# Designing a minibinder for a TfoX C-terminal domain-containing protein

The target is a TfoX C-terminal domain-containing protein from Bacillota.

Target sequence: MGVLSELPNIGEAVEKQLNQVGITTCEQLKECGSKQAWLKIRLIDSSACIHRLYALEGAIQGIRKNQLPPEIKAELKEFYMLYQPDKILNWLGEPHHGKDKDSD

Starting binder sequence: EKKRYEIDEIKKNKKTGDWELLVIQYENGKEIKSKEITLPSKALSKAKNEEELKLILAVIAEAALQKQ

A model of the two together, with the target as the first chain:
Amino acid sequence: MGVLSELPNIGEAVEKQLNQVGITTCEQLKECGSKQAWLKIRLIDSSACIHRLYALEGAIQGIRKNQLPPEIKAELKEFYMLYQPDKILNWLGEPHHGKDKDSD
Amino acid sequence: EKKRYEIDEIKKNKKTGDWELLVIQYENGKEIKSKEITLPSKALSKAKNEEELKLILAVIAEAALQKQ
């Protein structure tokens, strides 16, 4: 149990993940920012969802994640959606128009 | 199985503005796969600094190698 779990929105599980990626203090979290912290967690936990991104930003701002301004939530959601596996695979040029193989 | 990857040969396609990367996967120190990937310019434009850029590239490389 460390100092990060005393922040809003951050429980023991998220604190452990932050510690795993080298973030152990509130200052380090604020320096990293919610987007970078989320990316670091995403690399060790593929189930990291958008609510974890909101939770990290709220913790940095010292407010509950549901109190984030709508513009901030929209910015975070845009960032989150860019790096979802299905979006990345579209960038990689995976063919998906030719799913029908009747030409065998 | 321990997967490791490297990103190499980053080039910008001047006609499209896309980034072209070579991603190489290693397992047990041996190159198993390599894949050329193309990213739209916006995929990297959200990085506010070099540290965030490296993280974004790591996420992209992981996805690229998992779907082969």
């Amino acid at each position: 149990m460390g100092v990060l779990s005393e922040l809003p929105n951050i429980g023991e599980a998220v604190e452990k993940q932050l510690n795993q990626v080298g973030i152990t203090t509130c200052e380090q979290l604020k320096e990293c920012g919610s987007k970078q912290a989320w990316l670091k967690i995403r690399l060790i936990d593929s189930s990291a969802c958008i609510h974890r991104l909101y939770a990290l930003e709220g913790a940095i701002q010292g407010i509950r994640k549901n109190q984030l301004p709508p513009e901030i939530k929209a910015e975070l959601k845009e960032f989150y959606m860019l790096y979802q596996p299905d979006k990345i695979l579209n960038w990689l040029g995976e063919p998906h128009h030719g799913k029908d193989k009747d030409s065998d | 199985e321990k997967k490791r990857y490297e990103i190499d040969e980053i080039k910008k396609n001047k006609k499209t503005g896309d980034w072209e990367l070579l991603v190489i996967q290693y397992e047990n120190g041996k190159e198993i796969k390599s894949k050329e990937i193309t990213l739209p310019s916006k995929a990297l434009s959200k990085a506010k600094n070099e540290e965030e850029l490296k993280l974004i590239l790591a996420v992209i490389a992981e996805a690229a190698l998992q779907k082969q």

Every structure and every change in binding described here is computed, not measured.

## Strand 4 and the helices

In terms of predicted binding, I37W/L55Y is a step backward from the starting design. Binder Ile37, on strand 4, packs against target Leu92, while Leu55, on helix 2, rests among target Gln36, Leu39 and Lys40. The mutant has no reliable modelled pose, so its contacts are unknown. Either aromatic ring may be too bulky for its site.

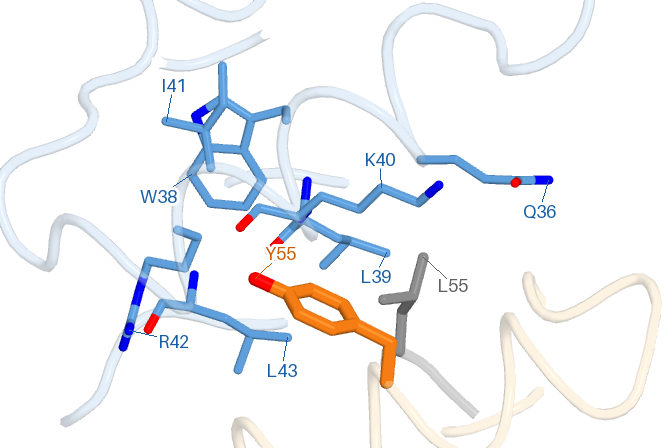
L55Y overlaid on the earlier pose near target Gln36, Leu39 and Lys40, with the old side chain gray, the new one orange and target residues blue. Here and below, any dashes link polar atoms that lie close in one sampled model; the text counts only contacts that most of the models share.

Swapping in E51N/I60Y is expected to give a much weaker binder. Both positions lie on helix 2, where Glu51 only grazes target Gln36 and Lys40 but Ile60 packs against target Ile88 and Trp91. Again the mutant cannot be placed with confidence. Crowding by the tyrosine is the likelier explanation, though the substitutions are not tested separately.

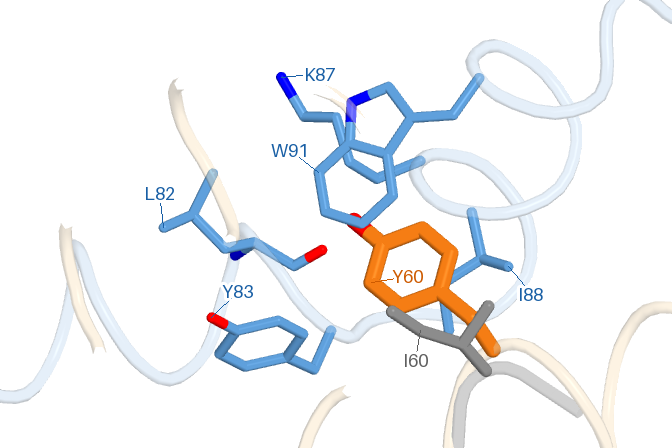
I60Y overlaid on the earlier pose near target Tyr83, Ile88 and Trp91.

For the K42I/I56L mutant, the predicted effect is inconsequential. On helix 1, isoleucine removes a positive charge near target Lys87 and packs against target Leu82. On helix 2, Leu56 keeps the isoleucine's contact with target Tyr83 and also reaches target Leu39 and Phe79. The extra contacts bring no net gain, so the starting design stays.

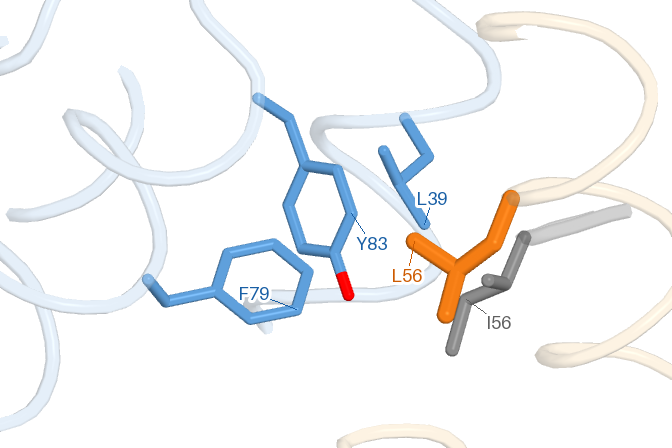
I56L beside target Leu39, Phe79 and Tyr83.

In modelled binding, L39V/A63V is an improvement over the starting design. Binder position 39, on strand 4, touches target Trp91 as either leucine or valine. On helix 2, Ala63 meets only target Ile88, whereas Val63 also reaches target Pro85 and Leu89. Fuller coverage of this nonpolar patch plausibly helps, although neither substitution is isolated. Both are carried forward in the new best design so far.

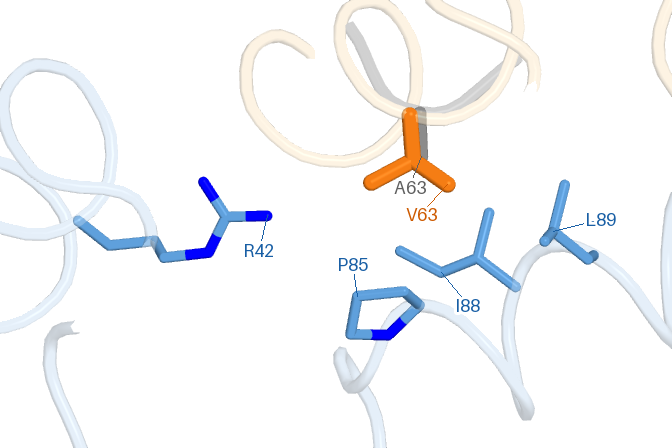
A63V beside target Pro85, Ile88 and Leu89.

## Along helix 2

Introducing E52T/E62L should leave binding about as strong as in the best design so far, by prediction. Binder Glu52 packs against target Gln36 and hydrogen-bonds to it, and threonine retains the bond. Binder Leu62 gives up the glutamate's salt bridge to target Arg42 but packs against target Leu43. The new packing may offset the lost charge pair. Neither substitution is kept.

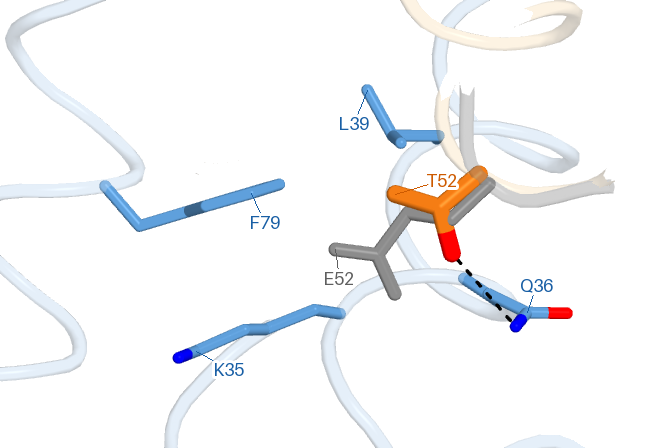
E52T near target Lys35, Gln36 and Leu39.

The computed verdict on E52D/I60V is detrimental. The shorter binder Asp52 loses the hydrogen bond to target Gln36 and only brushes it. Binder Val60 still meets target Ile88 but trades Trp91 for Leu92, and binder Val39 also loses contact with Trp91. Poorer coverage of the tryptophan and the missing bond could each contribute.

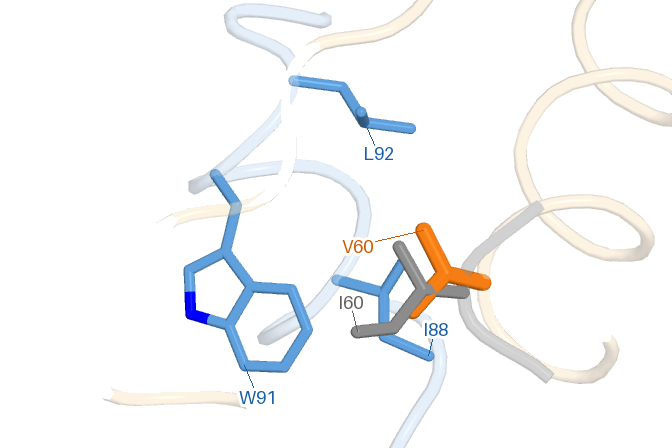
I60V beside target Ile88, Trp91 and Leu92.

A58G/V63M is a predicted step down from the best design so far. Binder Ala58 sets its methyl group against target Leu43, a contact that glycine nearly erases, and glycine also tends to destabilize helices. Binder Met63 keeps target Pro85 and Ile88 but touches Gln84 in place of Leu89. Elsewhere, binder Glu52 loses its bond to target Gln36. A long, flexible methionine may suit the patch less well than compact valine.

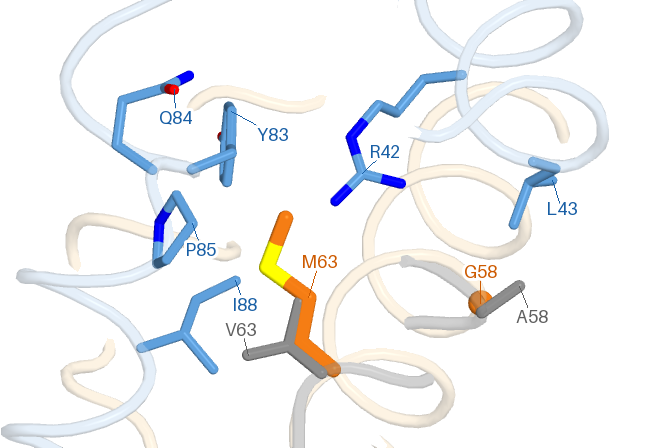
V63M and A58G near target Leu43, Gln84, Pro85 and Ile88, with the old binder overlaid on the new pose.

With E52Y/A58P, the design is expected to bind far more weakly. The substitutions replace the binder's partners for target Gln36 and Leu43, and no trustworthy pose emerges. Proline lacks the backbone hydrogen needed in the middle of a helix, so distortion of helix 2 is a reasonable suspicion. The bulky tyrosine may add to the loss.

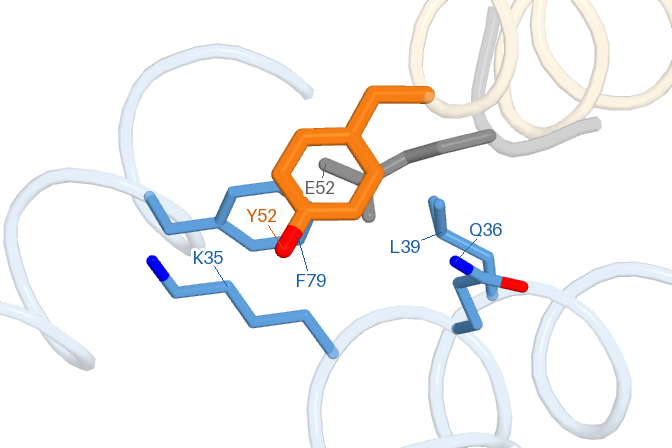
E52Y overlaid on the earlier pose near target Lys35, Gln36 and Leu39.

The I7A/E62Q mutant is predicted to be beneficial. Binder position 7, on strand 1, has no lasting target contact before or after. Binder Gln62 exchanges the salt bridge with target Arg42 for packing against target Leu43 and a hydrogen bond to that residue's backbone. Unlike glutamate, glutamine can donate a hydrogen bond, which makes it the likelier source of the gain, though I7A could act through the fold. Both substitutions join the best design so far.

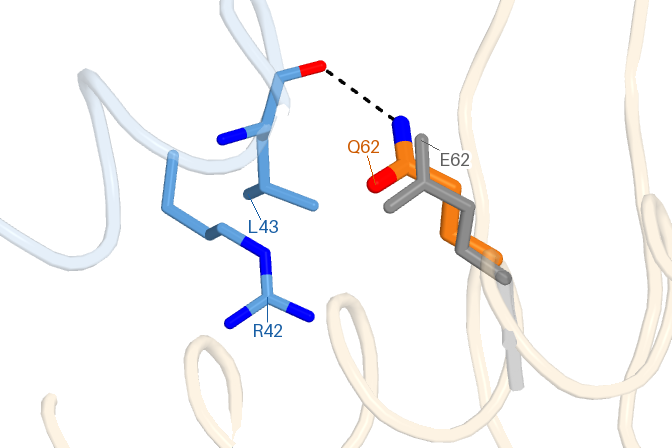
E62Q beside target Arg42 and Leu43.

In predicted binding, A58M/V63T falls behind the best design so far. Binder Met58 still packs against target Leu43, and Thr63 still meets target Pro85, Ile88 and Leu89. Elsewhere, binder Glu51 gains a salt bridge to target Lys40, while binder Ile37 loses target Leu92. The contacts do not clearly explain the result. Threonine is shaped like valine, however, and placing its hydroxyl against nonpolar residues may be costly.

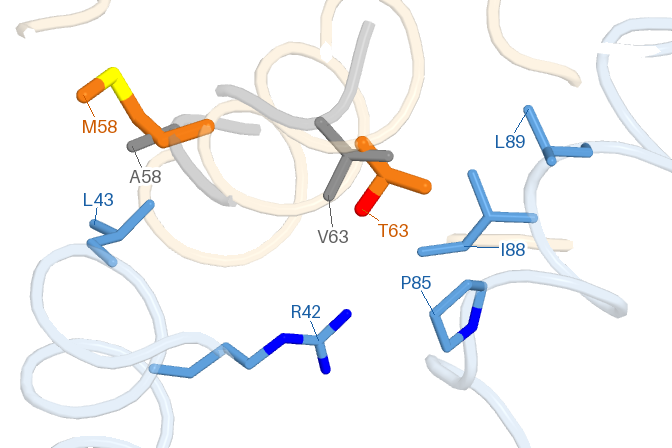
V63T and A58M near target Leu43, Pro85, Ile88 and Leu89.

Swapping in L55K/A58I is expected to weaken binding greatly. The mutant has no dependable pose, so any explanation is inference. Binder Lys55 would put a positive charge where leucine packs against target Leu39 and Lys40. Binder Ile58 would bring a branched side chain into the space that alanine occupies beside target Leu43.

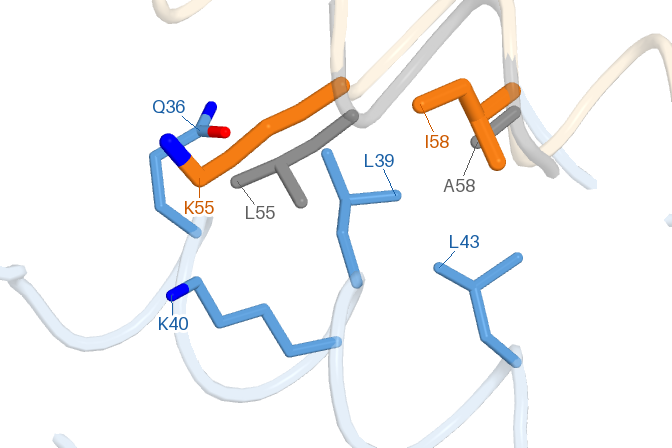
L55K and A58I near target Gln36, Leu39, Lys40 and Leu43.

## Helix 1, the loops and their neighbors

For K42E/K67H, the computed verdict is beneficial. Binder Glu42 removes the like-charge pairing with target Lys87, although it only skims that residue and target Leu82, Tyr83 and Trp91. In the loop after helix 2, His67 packs against target Leu89 as lysine does. Charge relief may help, but it cannot be assumed to suffice, since the earlier Ile42 mutant also removes the lysine without a net gain. Both substitutions are carried forward.

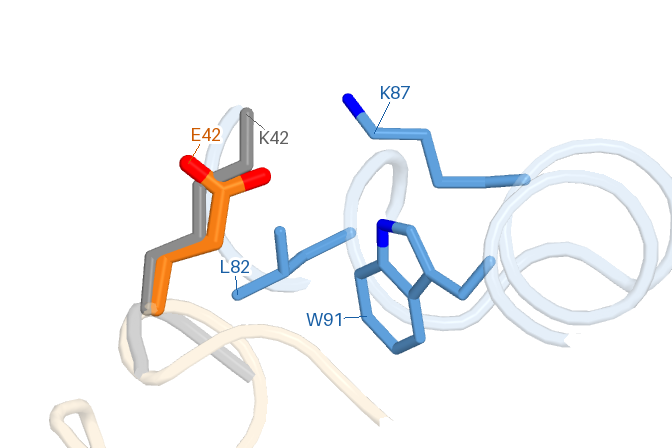
K42E near target Leu82, Lys87 and Trp91.

K46Y/V63T is a step backward from the best design so far in modelled binding. Binder Lys46, in the loop between the helices, forms a salt bridge with target Glu78 and lies along target Phe79 and Leu82. Tyrosine keeps that packing and adds target Lys35, but cannot supply the charge. Binder Thr63 gains a hydrogen bond to target Arg42, while binder Glu52 loses hold of target Gln36. The new contacts apparently do not repay the losses.

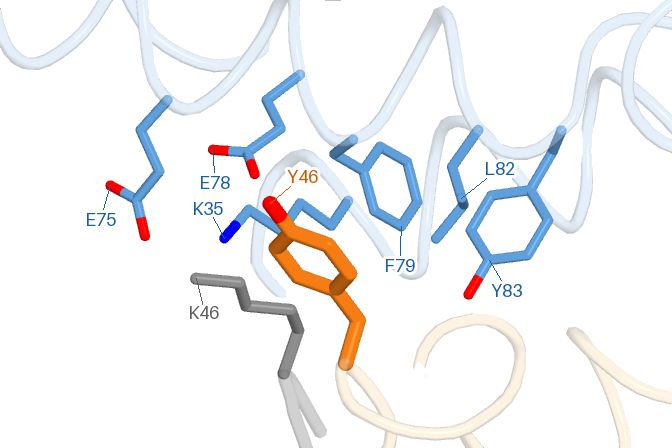
K46Y among target Lys35, Glu78, Phe79 and Leu82.

Introducing L44F/L55N is predicted to give a weaker binder. Binder position 44, on helix 1, makes no stable target contact in either form. Binder Asn55 hydrogen-bonds to target Gln36 and still touches Lys40, but no longer packs against target Leu39. Binder Glu52 loses its own bond to Gln36, and binder Gln62 loses one that it makes to target Arg42 in the best design so far. A small polar residue seems a poor replacement for the leucine.

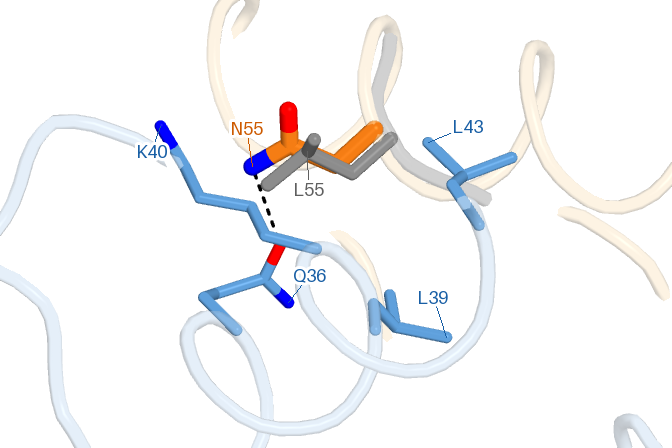
L55N near target Gln36, Leu39 and Lys40.

The S45K/E52D mutant is detrimental in the prediction. Binder position 45, on helix 1, has no persistent target contact as serine or lysine. This time binder Asp52 keeps the hydrogen bond to target Gln36, but not the packing. Both Asp52 mutants fare worse, yet Thr52 also lacks that packing without a net loss. The contacts therefore leave the result unexplained, though aspartate's short, charged side chain may suit the site poorly.

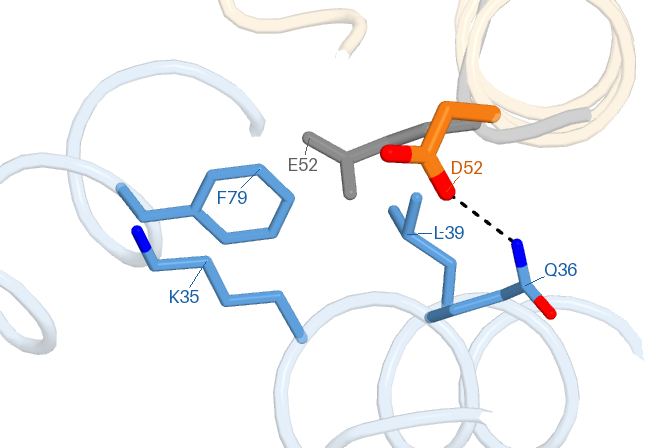
E52D near target Lys35, Gln36 and Leu39.

In computed binding, V23A/K46Y is a setback relative to the best design so far. Binder position 23, on strand 3, has no regular target contact either way. Binder Tyr46 again packs against target Lys35, Phe79 and Leu82 and forfeits the salt bridge to Glu78. A second loss with a different partner substitution strengthens the case for lysine, although V23A might also loosen the binder's fold.

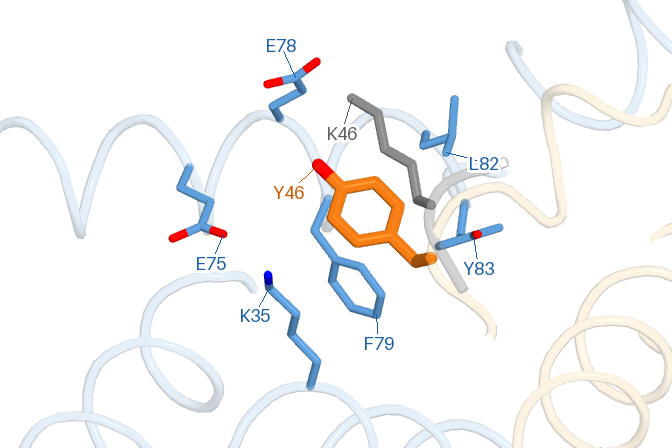
K46Y beside target Lys35, Glu78, Phe79 and Leu82.

## Helix 2 and its flanks

Swapping in E51H/V59F is expected to leave a far weaker binder. Binder His51, like glutamate, makes only glancing contact with target Gln36 and Lys40. Binder Val59 packs against target Arg42 and Leu43, and phenylalanine extends to Tyr83 and Ile88 as well. Meanwhile, binder Glu52 and Gln62 lose their hydrogen bonds to target Gln36 and Arg42, respectively. The ring touches more of the target, but may disturb the seating of the helix.

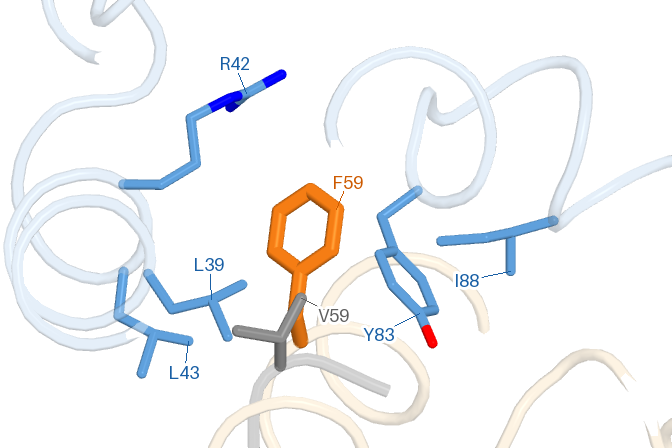
V59F among target Arg42, Leu43, Tyr83 and Ile88.

The predicted effect of E52S/H67M is negligible. Binder Ser52 touches target Gln36 without hydrogen-bonding to it, and binder Met67 takes over the packing against target Leu89. This suggests that the bond to Gln36 is dispensable and that position 67 accepts varied side chains. The best design so far is unchanged.

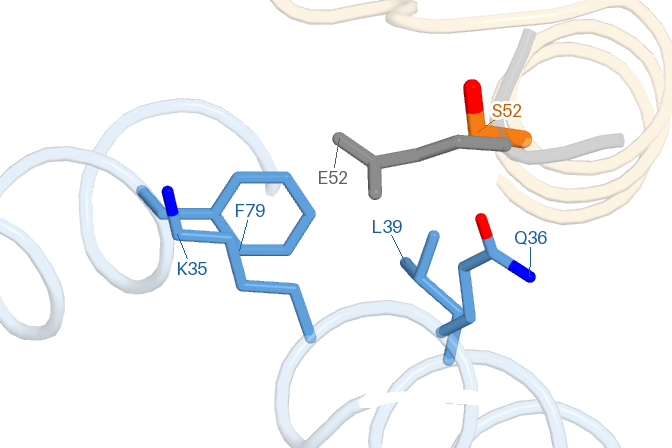
E52S near target Lys35, Gln36 and Leu39.

In predicted binding, I37L/Q62A is a large step backward from the best design so far. Binder Leu37 fails to maintain the isoleucine's contact with target Leu92. Binder Ala62 is too short to reach target Arg42 or Leu43, so the glutamine's hydrogen bonds and packing all disappear. Binder Glu52 also loses its bond to target Gln36. Both substitutions remove contacts, and their shares of the loss cannot be separated.

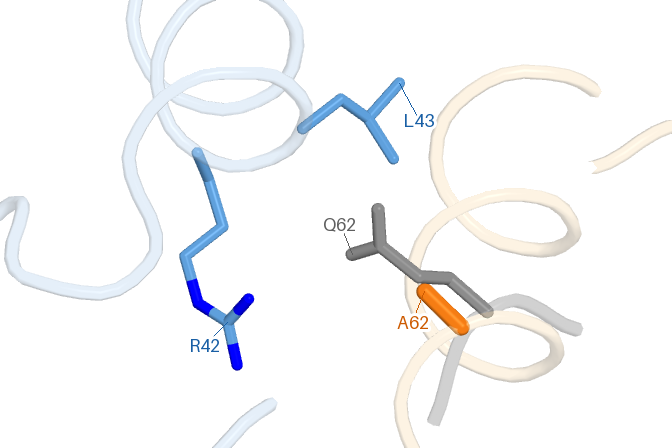
Q62A beside target Arg42 and Leu43.

## The interface as a whole

The best design overall carries I7A/L39V/K42E/E62Q/A63V/K67H. It is predicted to bind far better than the starting design, and its interface is modelled with confidence.

Final binder sequence: EKKRYEADEIKKNKKTGDWELLVIQYENGKEIKSKEITVPSEALSKAKNEEELKLILAVIAQVALQHQ

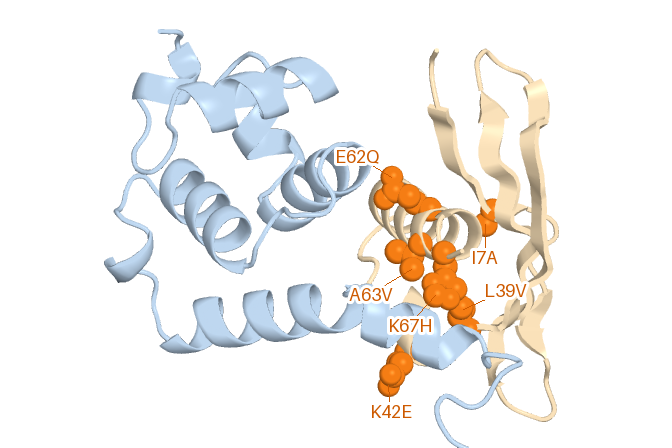
The complete complex, with the target pale blue, the binder pale orange and side chains that differ from the start as orange spheres.

Because the substitutions come in pairs, preferences at single positions remain inferences. The predictions favor a helix 2 face of modestly sized nonpolar residues. Binder Leu55 covers target Gln36, Leu39 and Lys40, Ala58 and Val59 meet target Leu43, and Ile56 touches target Tyr83. Binder Ile60 packs against target Ile88 and Trp91, and Val63 against target Pro85, Ile88 and Leu89. Beside the helix, binder Val39, Pro40 and Ala43 surround target Trp91, with Ile37 on target Leu92.

Among polar residues, the predictions favor binder Gln62, which reaches both target Arg42 and Leu43, and binder Lys46, which pairs with target Glu78. They also retain a backbone hydrogen bond between binder Ala43 and target Tyr83, and place glutamate at binder position 42, near target Lys87. There is more latitude at binder position 52, where threonine or serine appears able to replace glutamate, and at 67, where methionine can stand in for histidine.

The predictions argue against aromatic rings at binder positions 37, 46, 52, 55, 59 and 60, and against polar residues at 55 and 63. They also disfavor aspartate at 52, shortening 60 or 62, methionine at 63 and every tested replacement of Ala58. Overall, they favor side chains that match the space and polarity of each site over those that merely touch more of the target.